# Antibody Fv design against an ATP synthase delta/epsilon subunit domain

The target was an ATP synthase F1 complex delta/epsilon subunit N-terminal domain-containing protein from an Omnitrophica bacterium, possibly a single domain of it. The site lay mostly on beta strands, where exposed leucine and valine side chains sat among arginines, lysines and glutamates.

Target sequence: MVNAGRVMRVLILSGREVRYKGEAYQAVLPGLDGEFSVLDFHQPFLYRLRKGIVKIKATEKGRESKVFPLKDGLAGFKGNSLLILS

Starting Fv: VH: EVKLEESGAELVRPGASVTLSCAASGYTFTDHYMHWVKQPPVGGLEWIGTLNPKSGKTAYNQNFKGRATLTADKSSSTAYMELRSLTSEDSAVYYCTRGEEYENFPGLPSGFDYWGQGTSVTVSS VL: DIQMTQSPSSLSASLGGKVTITCQSSQDILIFVGWYQHKPGKGPRLLIHYGRVLQPDIPSRFSGSGSGRDYSFSISNLEPEDTATYYCLQESEYSATFGAGTKLELK

Modelled complex:
Amino acid sequence: MVNAGRVMRVLILSGREVRYKGEAYQAVLPGLDGEFSVLDFHQPFLYRLRKGIVKIKATEKGRESKVFPLKDGLAGFKGNSLLILS
Amino acid sequence: EVKLEESGAELVRPGASVTLSCAASGYTFTDHYMHWVKQPPVGGLEWIGTLNPKSGKTAYNQNFKGRATLTADKSSSTAYMELRSLTSEDSAVYYCTRGEEYENFPGLPSGFDYWGQGTSVTVSS
Amino acid sequence: DIQMTQSPSSLSASLGGKVTITCQSSQDILIFVGWYQHKPGKGPRLLIHYGRVLQPDIPSRFSGSGSGRDYSFSISNLEPEDTATYYCLQESEYSATFGAGTKLELK
Repeated sequence: MVNAGRVMRVLILSGREVRYKGEAYQAVLPGLDGEFSVLDFHQPFLYRLRKGIVKIKATEKGRESKVFPLKDGLAGFKGNSLLILS
Repeated sequence: EVKLEESGAELVRPGASVTLSCAASGYTFTDHYMHWVKQPPVGGLEWIGTLNPKSGKTAYNQNFKGRATLTADKSSSTAYMELRSLTSEDSAVYYCTRGEEYENFPGLPSGFDYWGQGTSVTVSS
Repeated sequence: DIQMTQSPSSLSASLGGKVTITCQSSQDILIFVGWYQHKPGKGPRLLIHYGRVLQPDIPSRFSGSGSGRDYSFSISNLEPEDTATYYCLQESEYSATFGAGTKLELK
């Protein structure tokens, strides 16, 4: 492992276009039953996302998040990587 | 333009070691991971290992652990691979290739967008 | 380790035609697959990243698709310069695994 720390890889695609790629401390996703949080080394999952906002917090101390509106989407997590398809 | 210039062909005996070099230009050397890939004369491509040129941290394919060492010299923007205890199965073309930007953690061996021309290593008994 | 089973191992096709190459992973890799073109005497060339993202300056006649464990790569409107060996690469783990490759020849 060439990486250490409390971050995960995040990739957000819209169709065949990269909307965001980078590392993040936390992502907040608009799940069907409400918002939920994803942090580093989360258990693998595949969930559908409803219309809403994806919030990406790059650092633990940062107050500001990058935001990405969705009409709907799919979130998958594996190998310390979060994928969001919209 | 991004360019990876690899060292010249090597002819070595079994049991010896070889050190290959990969000089990078056209980008900030410490901004991207560097990877090494083996192409044997028969068969396909095999990833050897990954180097973070900024920190010097490495990760290796289990098939090469203990035999391969990846290093870098920041001042010359050059990556190196030492391969030890060579056998005839190590006869191959070896590529260096540029990977993802360092800030795209974790440092997965992916996104190999620029490659060197390859260095031929021949191990003869 | 994640295994990548690539098929076919070789194929021959006509100019102007279309070919499809597949890779199946031993585990779910979401969409983390790269597709590479390799011609003799040169280093490989990245064509498709993240299973479907076309790299800069790569013609749109190259495409990729798939998710989970099943991935496809297609070349339409085949041209003579497409003669090459093509590889998939799993990009999901802290190790990398190439498929065995597909040799494409044009007639």

Residues were numbered sequentially along each chain, without an antibody numbering scheme, and binder residues are labelled heavy or light. All structures and binding outcomes were computational estimates, and none was measured. Each candidate was made from, and compared with, the best design up to that point, called the template.

Candidate 1. Heavy N104K/P106Q, in CDR-H3, was predicted to impair binding severely. In the template, heavy Asn104 had grazed target Gly22 and heavy Pro106 had rested against target Arg9. The candidate could not be placed reliably on the target. Losing proline may have loosened the loop, and lysine added positive charge near a basic surface, but the effects could not be separated. The template was kept.

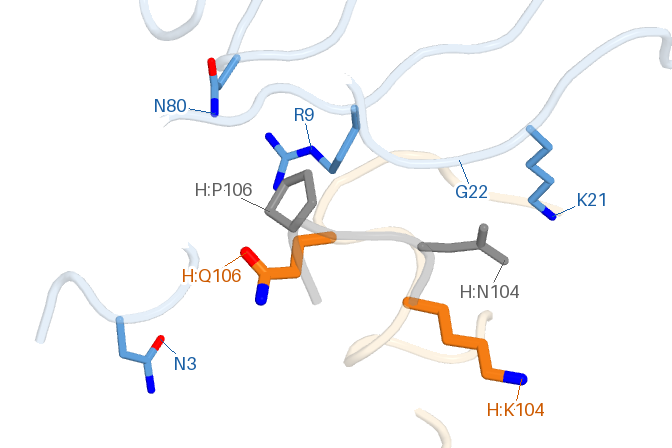
Heavy N104K/P106Q near target Arg9, Lys21 and Gly22, with old side chains in gray, new ones in orange and target residues in blue. In every panel, a dashed line is a polar contact in that particular model; the text goes by what most predictions agree on, which may be fewer bonds.

Candidate 2. The CDR-H3 charge reversal heavy E103K was predicted to impair binding and was dropped. Heavy Glu103 had made only marginal contact with target Glu23. Lysine might have seemed a natural partner for that acid, but no dependable complex emerged. The site's many basic residues possibly outweighed any local attraction.

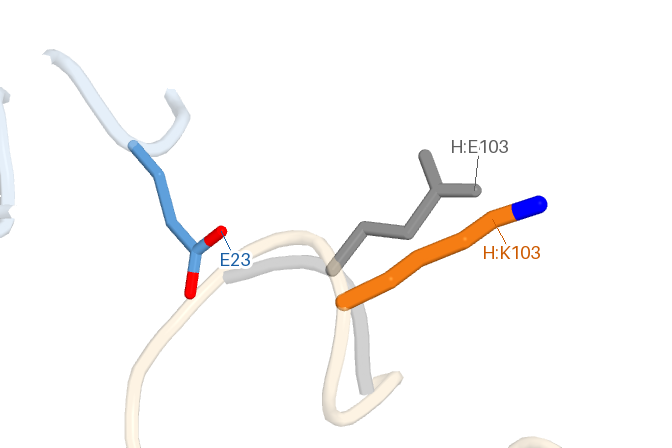
Heavy E103K beside target Glu23.

Candidate 3. Heavy N52I/F105R was predicted to impair binding greatly. Heavy Asn52 in CDR-H2 had brushed target Val2, while heavy Phe105 in CDR-H3 had lain against target Glu23. The new contacts were uncertain because the Fv had no well-defined placement. Replacing an aromatic ring with a flexible cation could have been costly, as could losing the polar asparagine. Neither change was kept.

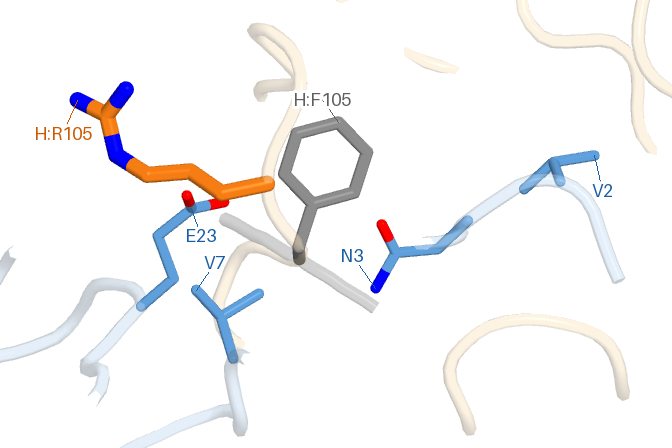
Heavy F105R laid onto the template's pose, with target Val2, Asn3, Val7 and Glu23.

Candidate 4. A large impairment of binding was predicted for heavy N104M/G107L, so the template stood. Both CDR-H3 residues had touched the target only lightly, heavy Asn104 at Gly22 and heavy Gly107 at Val2 and Asn3. The candidate gave no trustworthy bound model. Asparagine and glycine both suit tight turns, and larger hydrophobic residues may have distorted the loop.

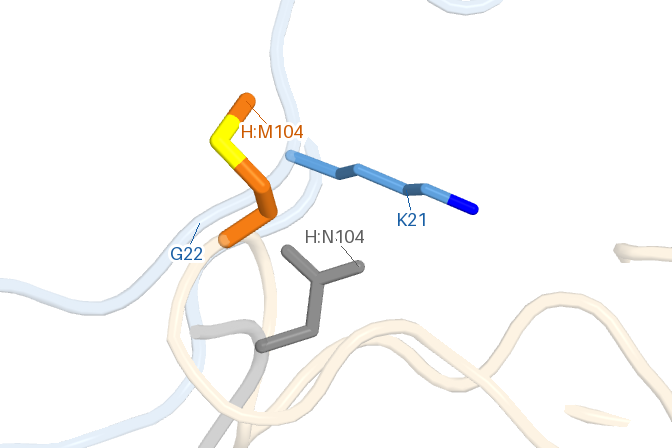
Heavy N104M superimposed on the template's pose, near target Lys21 and Gly22.

Candidate 5. Light Y50F, in CDR-L2, was predicted to impair binding sharply and was discarded. Light Tyr50 had packed against target Leu11, Val18 and Lys21. Phenylalanine preserved the ring, yet the binding position became uncertain. This suggested a role for the hydroxyl where hydrophobic surface met a charged residue, although no hydrogen bond from it to the target had been identified.

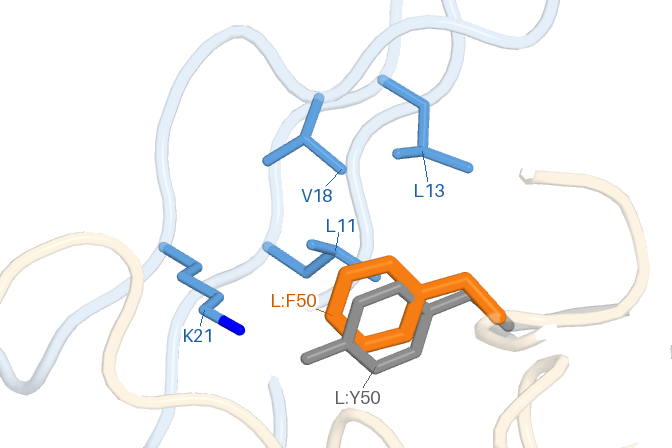
Light Y50F laid onto the template's pose, among target Leu11, Leu13, Val18 and Lys21.

Candidate 6. Together, heavy F105N and light E93W were predicted to impair binding substantially. Heavy Phe105 lost the ring that had met target Glu23, and light Glu93 in CDR-L3 lost an acidic group at the fringe of target Lys78. Either loss, or the bulk of tryptophan, could have been responsible, and there was no reliable structure to distinguish them. The template was retained.

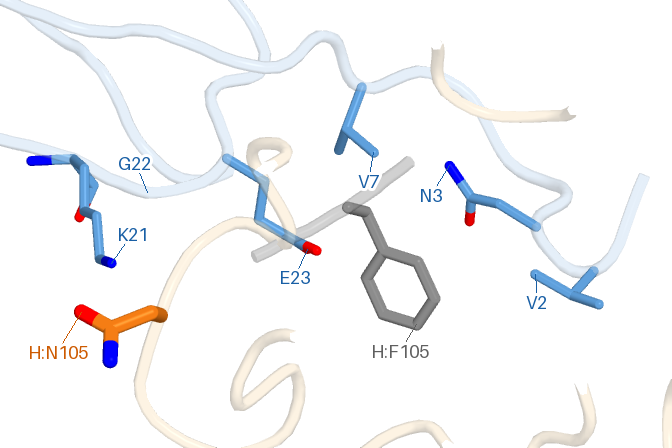
Heavy F105N overlaid on the template's pose, with target Val7, Lys21, Gly22 and Glu23.

Candidate 7. Heavy Y102F was predicted to impair binding strongly and was not adopted. Heavy Tyr102 in CDR-H3 had made no consistent contact with the target, yet removing its hydroxyl left the Fv without a convincing placement. The contacts did not explain this result.

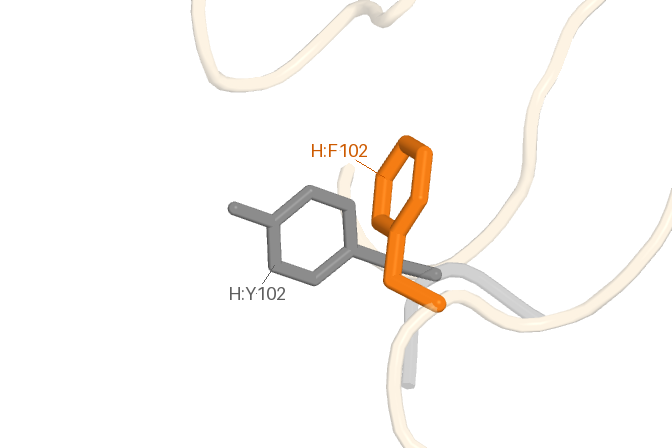
Heavy Y102F laid onto the template's pose, with no target residue close enough to draw.

Candidate 8. Binding was predicted to be impaired by light R52K, which was set aside. Light Arg52 in CDR-L2 had packed against target Arg16, whereas the lysine's contacts could not be modelled with confidence. Arginines can stack their flat guanidinium groups despite their like charges, so lysine may have preserved the charge while losing a useful shape.

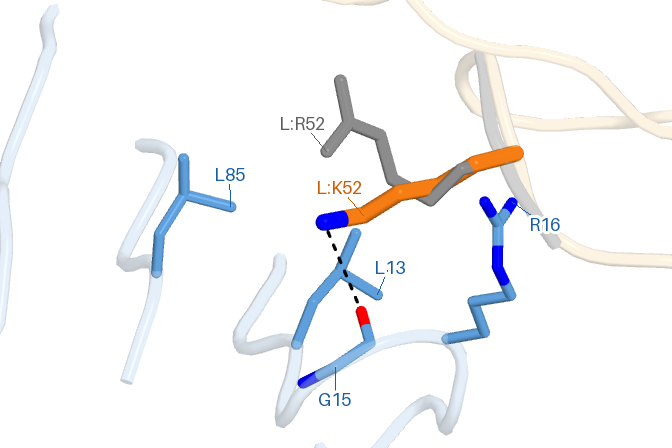
Light R52K near target Leu13, Gly15, Arg16 and Leu85.

Candidate 9. Heavy T50F, in CDR-H2, was predicted to impair binding. Heavy Thr50 had lacked any persistent target contact, and the candidate settled into no clear binding mode. The large ring may have crowded neighbouring antibody residues, but the target contacts offered no explanation. The starting Fv remained the template.

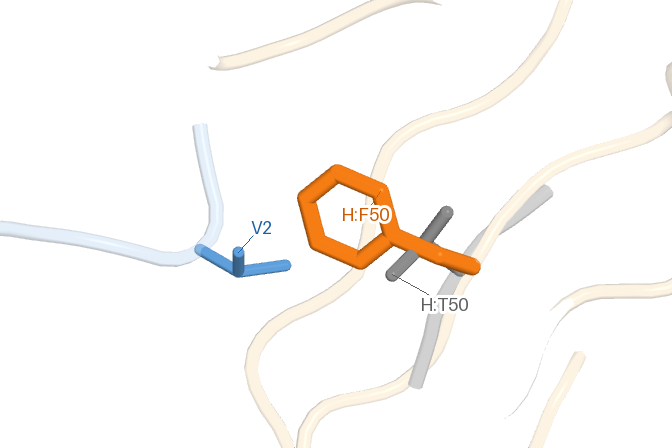
Heavy T50F superimposed on the template's pose, with target Val2.

Candidate 10. Light F32Y/S92F was predicted to improve binding and became the template. In CDR-L1, light Phe32 had contacted target Arg9, Leu11, Ser81 and Leu83, of which tyrosine kept Arg9 and Leu11. In CDR-L3, light Ser92 had only skimmed target Lys78 and Gly79, whereas phenylalanine packed against Lys78 and formed a backbone hydrogen bond with target Arg9. The Fv shifted, and light Leu30 lost contact with target Gly76. An aromatic ring suits the aliphatic stem of lysine, which may have helped, but neither change was tested alone.

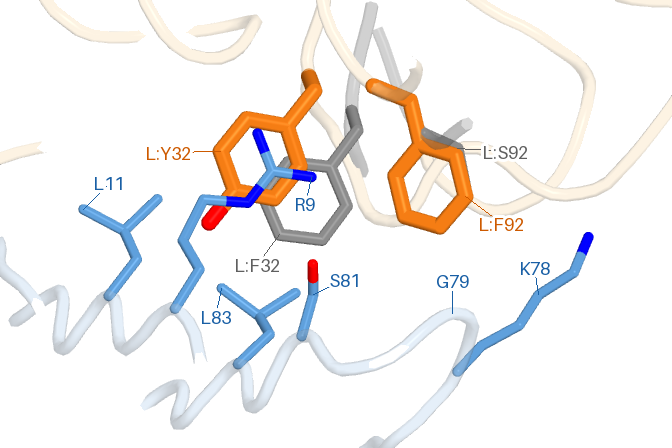
Light F32Y/S92F with target Arg9, Leu11, Lys78, Gly79, Ser81 and Leu83.

Candidate 11. Light I31V, in CDR-L1, was predicted to improve binding and was carried forward. Light Ile31 had sat against target Leu13 and Leu83, while valine met Leu83 and Leu85. Light Val53 also lost a contact with target Leu13. The smaller side chain, still hydrophobic and beta-branched, perhaps fitted more comfortably on this leucine patch.

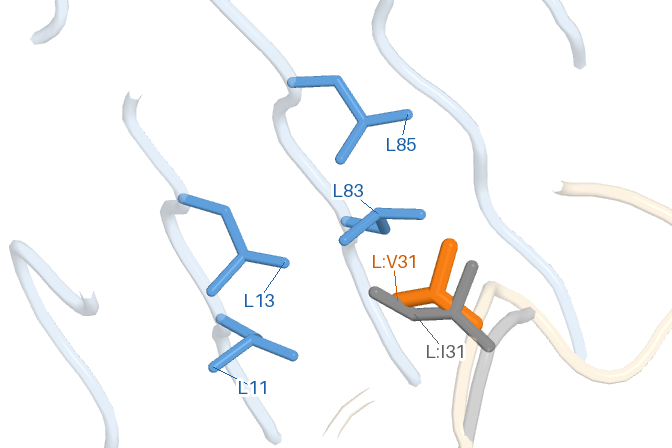
Light I31V among target Leu11, Leu13, Leu83 and Leu85.

Candidate 12. Light R52Y was predicted to impair binding severely and was not kept. Like arginine, tyrosine lay against target Leu13 and Arg16, and it added a backbone hydrogen bond to Arg16. Elsewhere, light Glu91 gained a backbone hydrogen bond to target Arg9, light Phe92 reached target Gly79, and light Leu30 lost target Ser81. These mostly added contacts did not account for the outcome. Taken with light R52K, it suggested that neither positive charge nor a flat ring alone could stand in for arginine.

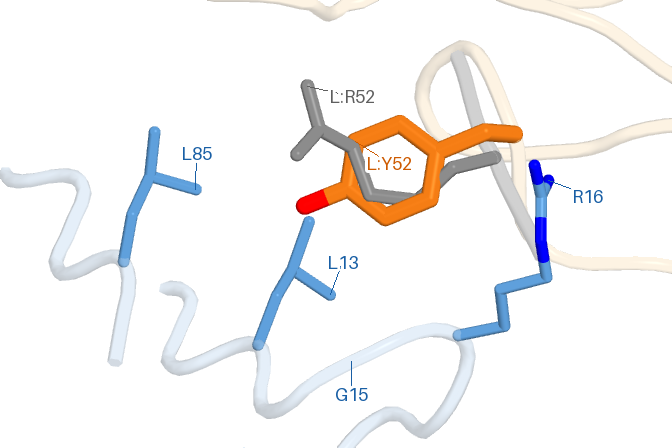
Light R52Y near target Leu13, Gly15, Arg16 and Leu85.

Candidate 13. Heavy Y102F, repeated on the updated template, was predicted to leave binding essentially unchanged, and tyrosine was retained. Neither residue contacted the target consistently. The contrast with candidate 7 suggested that the cost of removing this hydroxyl depended on the rest of the Fv, whose light chain and pose had since changed.

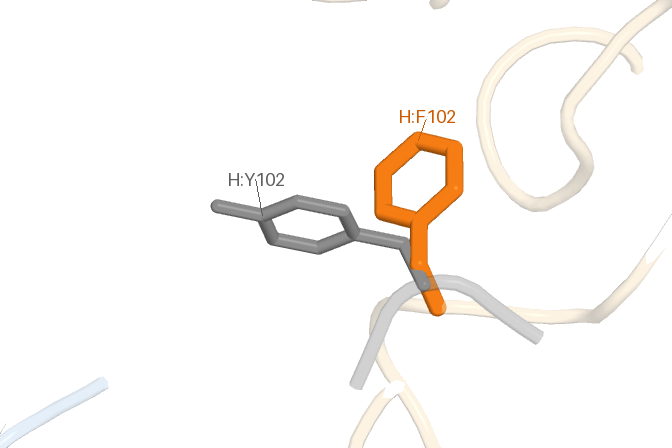
Heavy Y102F, with no target residue near enough to be shown.

Candidate 14. For light Y50L, the prediction was impaired binding, and the template stayed. Leucine kept the contact with target Leu11 but lost those that tyrosine had made with Val18 and Lys21. Light Leu30 also came away from target Lys78, and light Phe92 lost its backbone hydrogen bond to target Arg9. Alongside light Y50F, this implied that hydrophobicity alone was insufficient, and that tyrosine's reach and polar tip mattered.

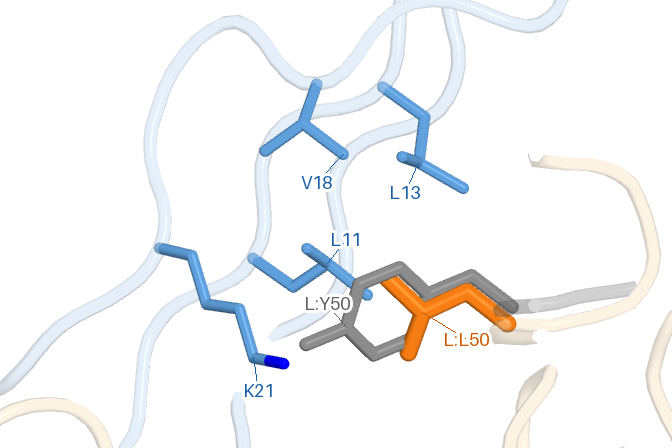
Light Y50L with target Leu11, Leu13, Val18 and Lys21.

Candidate 15. Heavy F112L, at the base of CDR-H3, was predicted to improve binding and was adopted. Neither side chain made a lasting target contact, but the rest of the loop engaged differently. Heavy Tyr102 now packed against target Arg9, heavy Glu103 formed a backbone hydrogen bond with target Glu23, and heavy Asn104 met target Val7, while heavy Phe105 left target Gly22. The smaller residue probably acted indirectly, letting the loop settle differently.

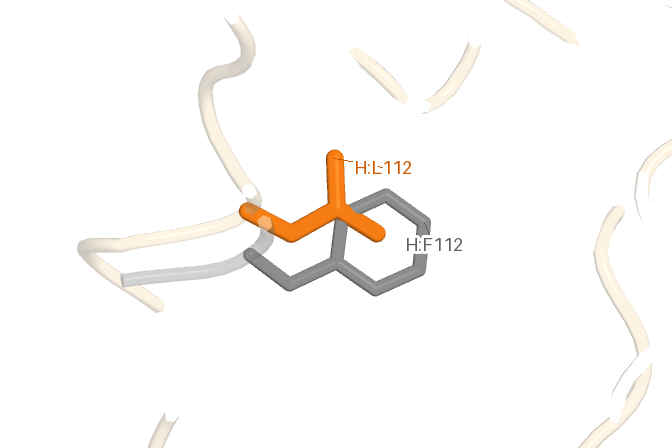
Heavy F112L, with no target residue close enough to draw.

Candidate 15 was the best design overall, combining light I31V/F32Y/S92F with heavy F112L. It was predicted to bind far better than the starting Fv, although confidence in its modelled interface was moderate.

Final Fv: VH: EVKLEESGAELVRPGASVTLSCAASGYTFTDHYMHWVKQPPVGGLEWIGTLNPKSGKTAYNQNFKGRATLTADKSSSTAYMELRSLTSEDSAVYYCTRGEEYENFPGLPSGLDYWGQGTSVTVSS VL: DIQMTQSPSSLSASLGGKVTITCQSSQDILVYVGWYQHKPGKGPRLLIHYGRVLQPDIPSRFSGSGSGRDYSFSISNLEPEDTATYYCLQEFEYSATFGAGTKLELK

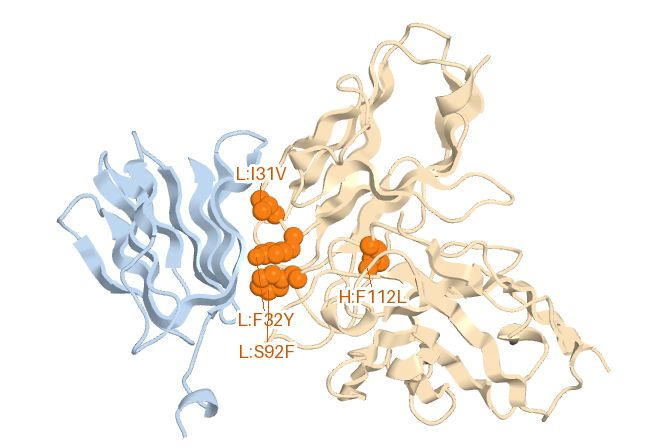
The whole final complex, with the target in pale blue, the binder in pale orange and side chains that differ from the start as orange spheres.

The predictions favored a light chain that covered the target's hydrophobic strands with aliphatic residues and met their charged borders with aromatics. Light Leu30 and the compact Val31 lay on target Leu83, and light Val53 on target Val18. Light Tyr50 covered target Leu11, Leu13 and Val18, and light Arg52 met target Leu13 and Arg16; both outperformed every replacement tried. Light Tyr32 and Phe92, favored as a pair, engaged target Arg9, Leu11 and Lys78. Light Gln27 and Asp28 hydrogen-bonded to target Lys78 but were never varied.

On the heavy chain, the predictions favored leucine at position 112 beneath an acidic, polar and aromatic CDR-H3. Heavy Glu100 formed a salt bridge with target Lys21, and heavy Glu103 and Asn104 hydrogen-bonded to target Glu23, the former through the backbone despite their like charges. The rings of heavy Tyr102 and Phe105 lay around target Arg9 and Glu23. The predictions argued against replacing light Tyr50 or Arg52, placing a bulky ring at heavy position 50, or adding positive charge to CDR-H3. They also favored leaving heavy Asn104 through Gly107 intact, although that stretch was altered only in paired changes.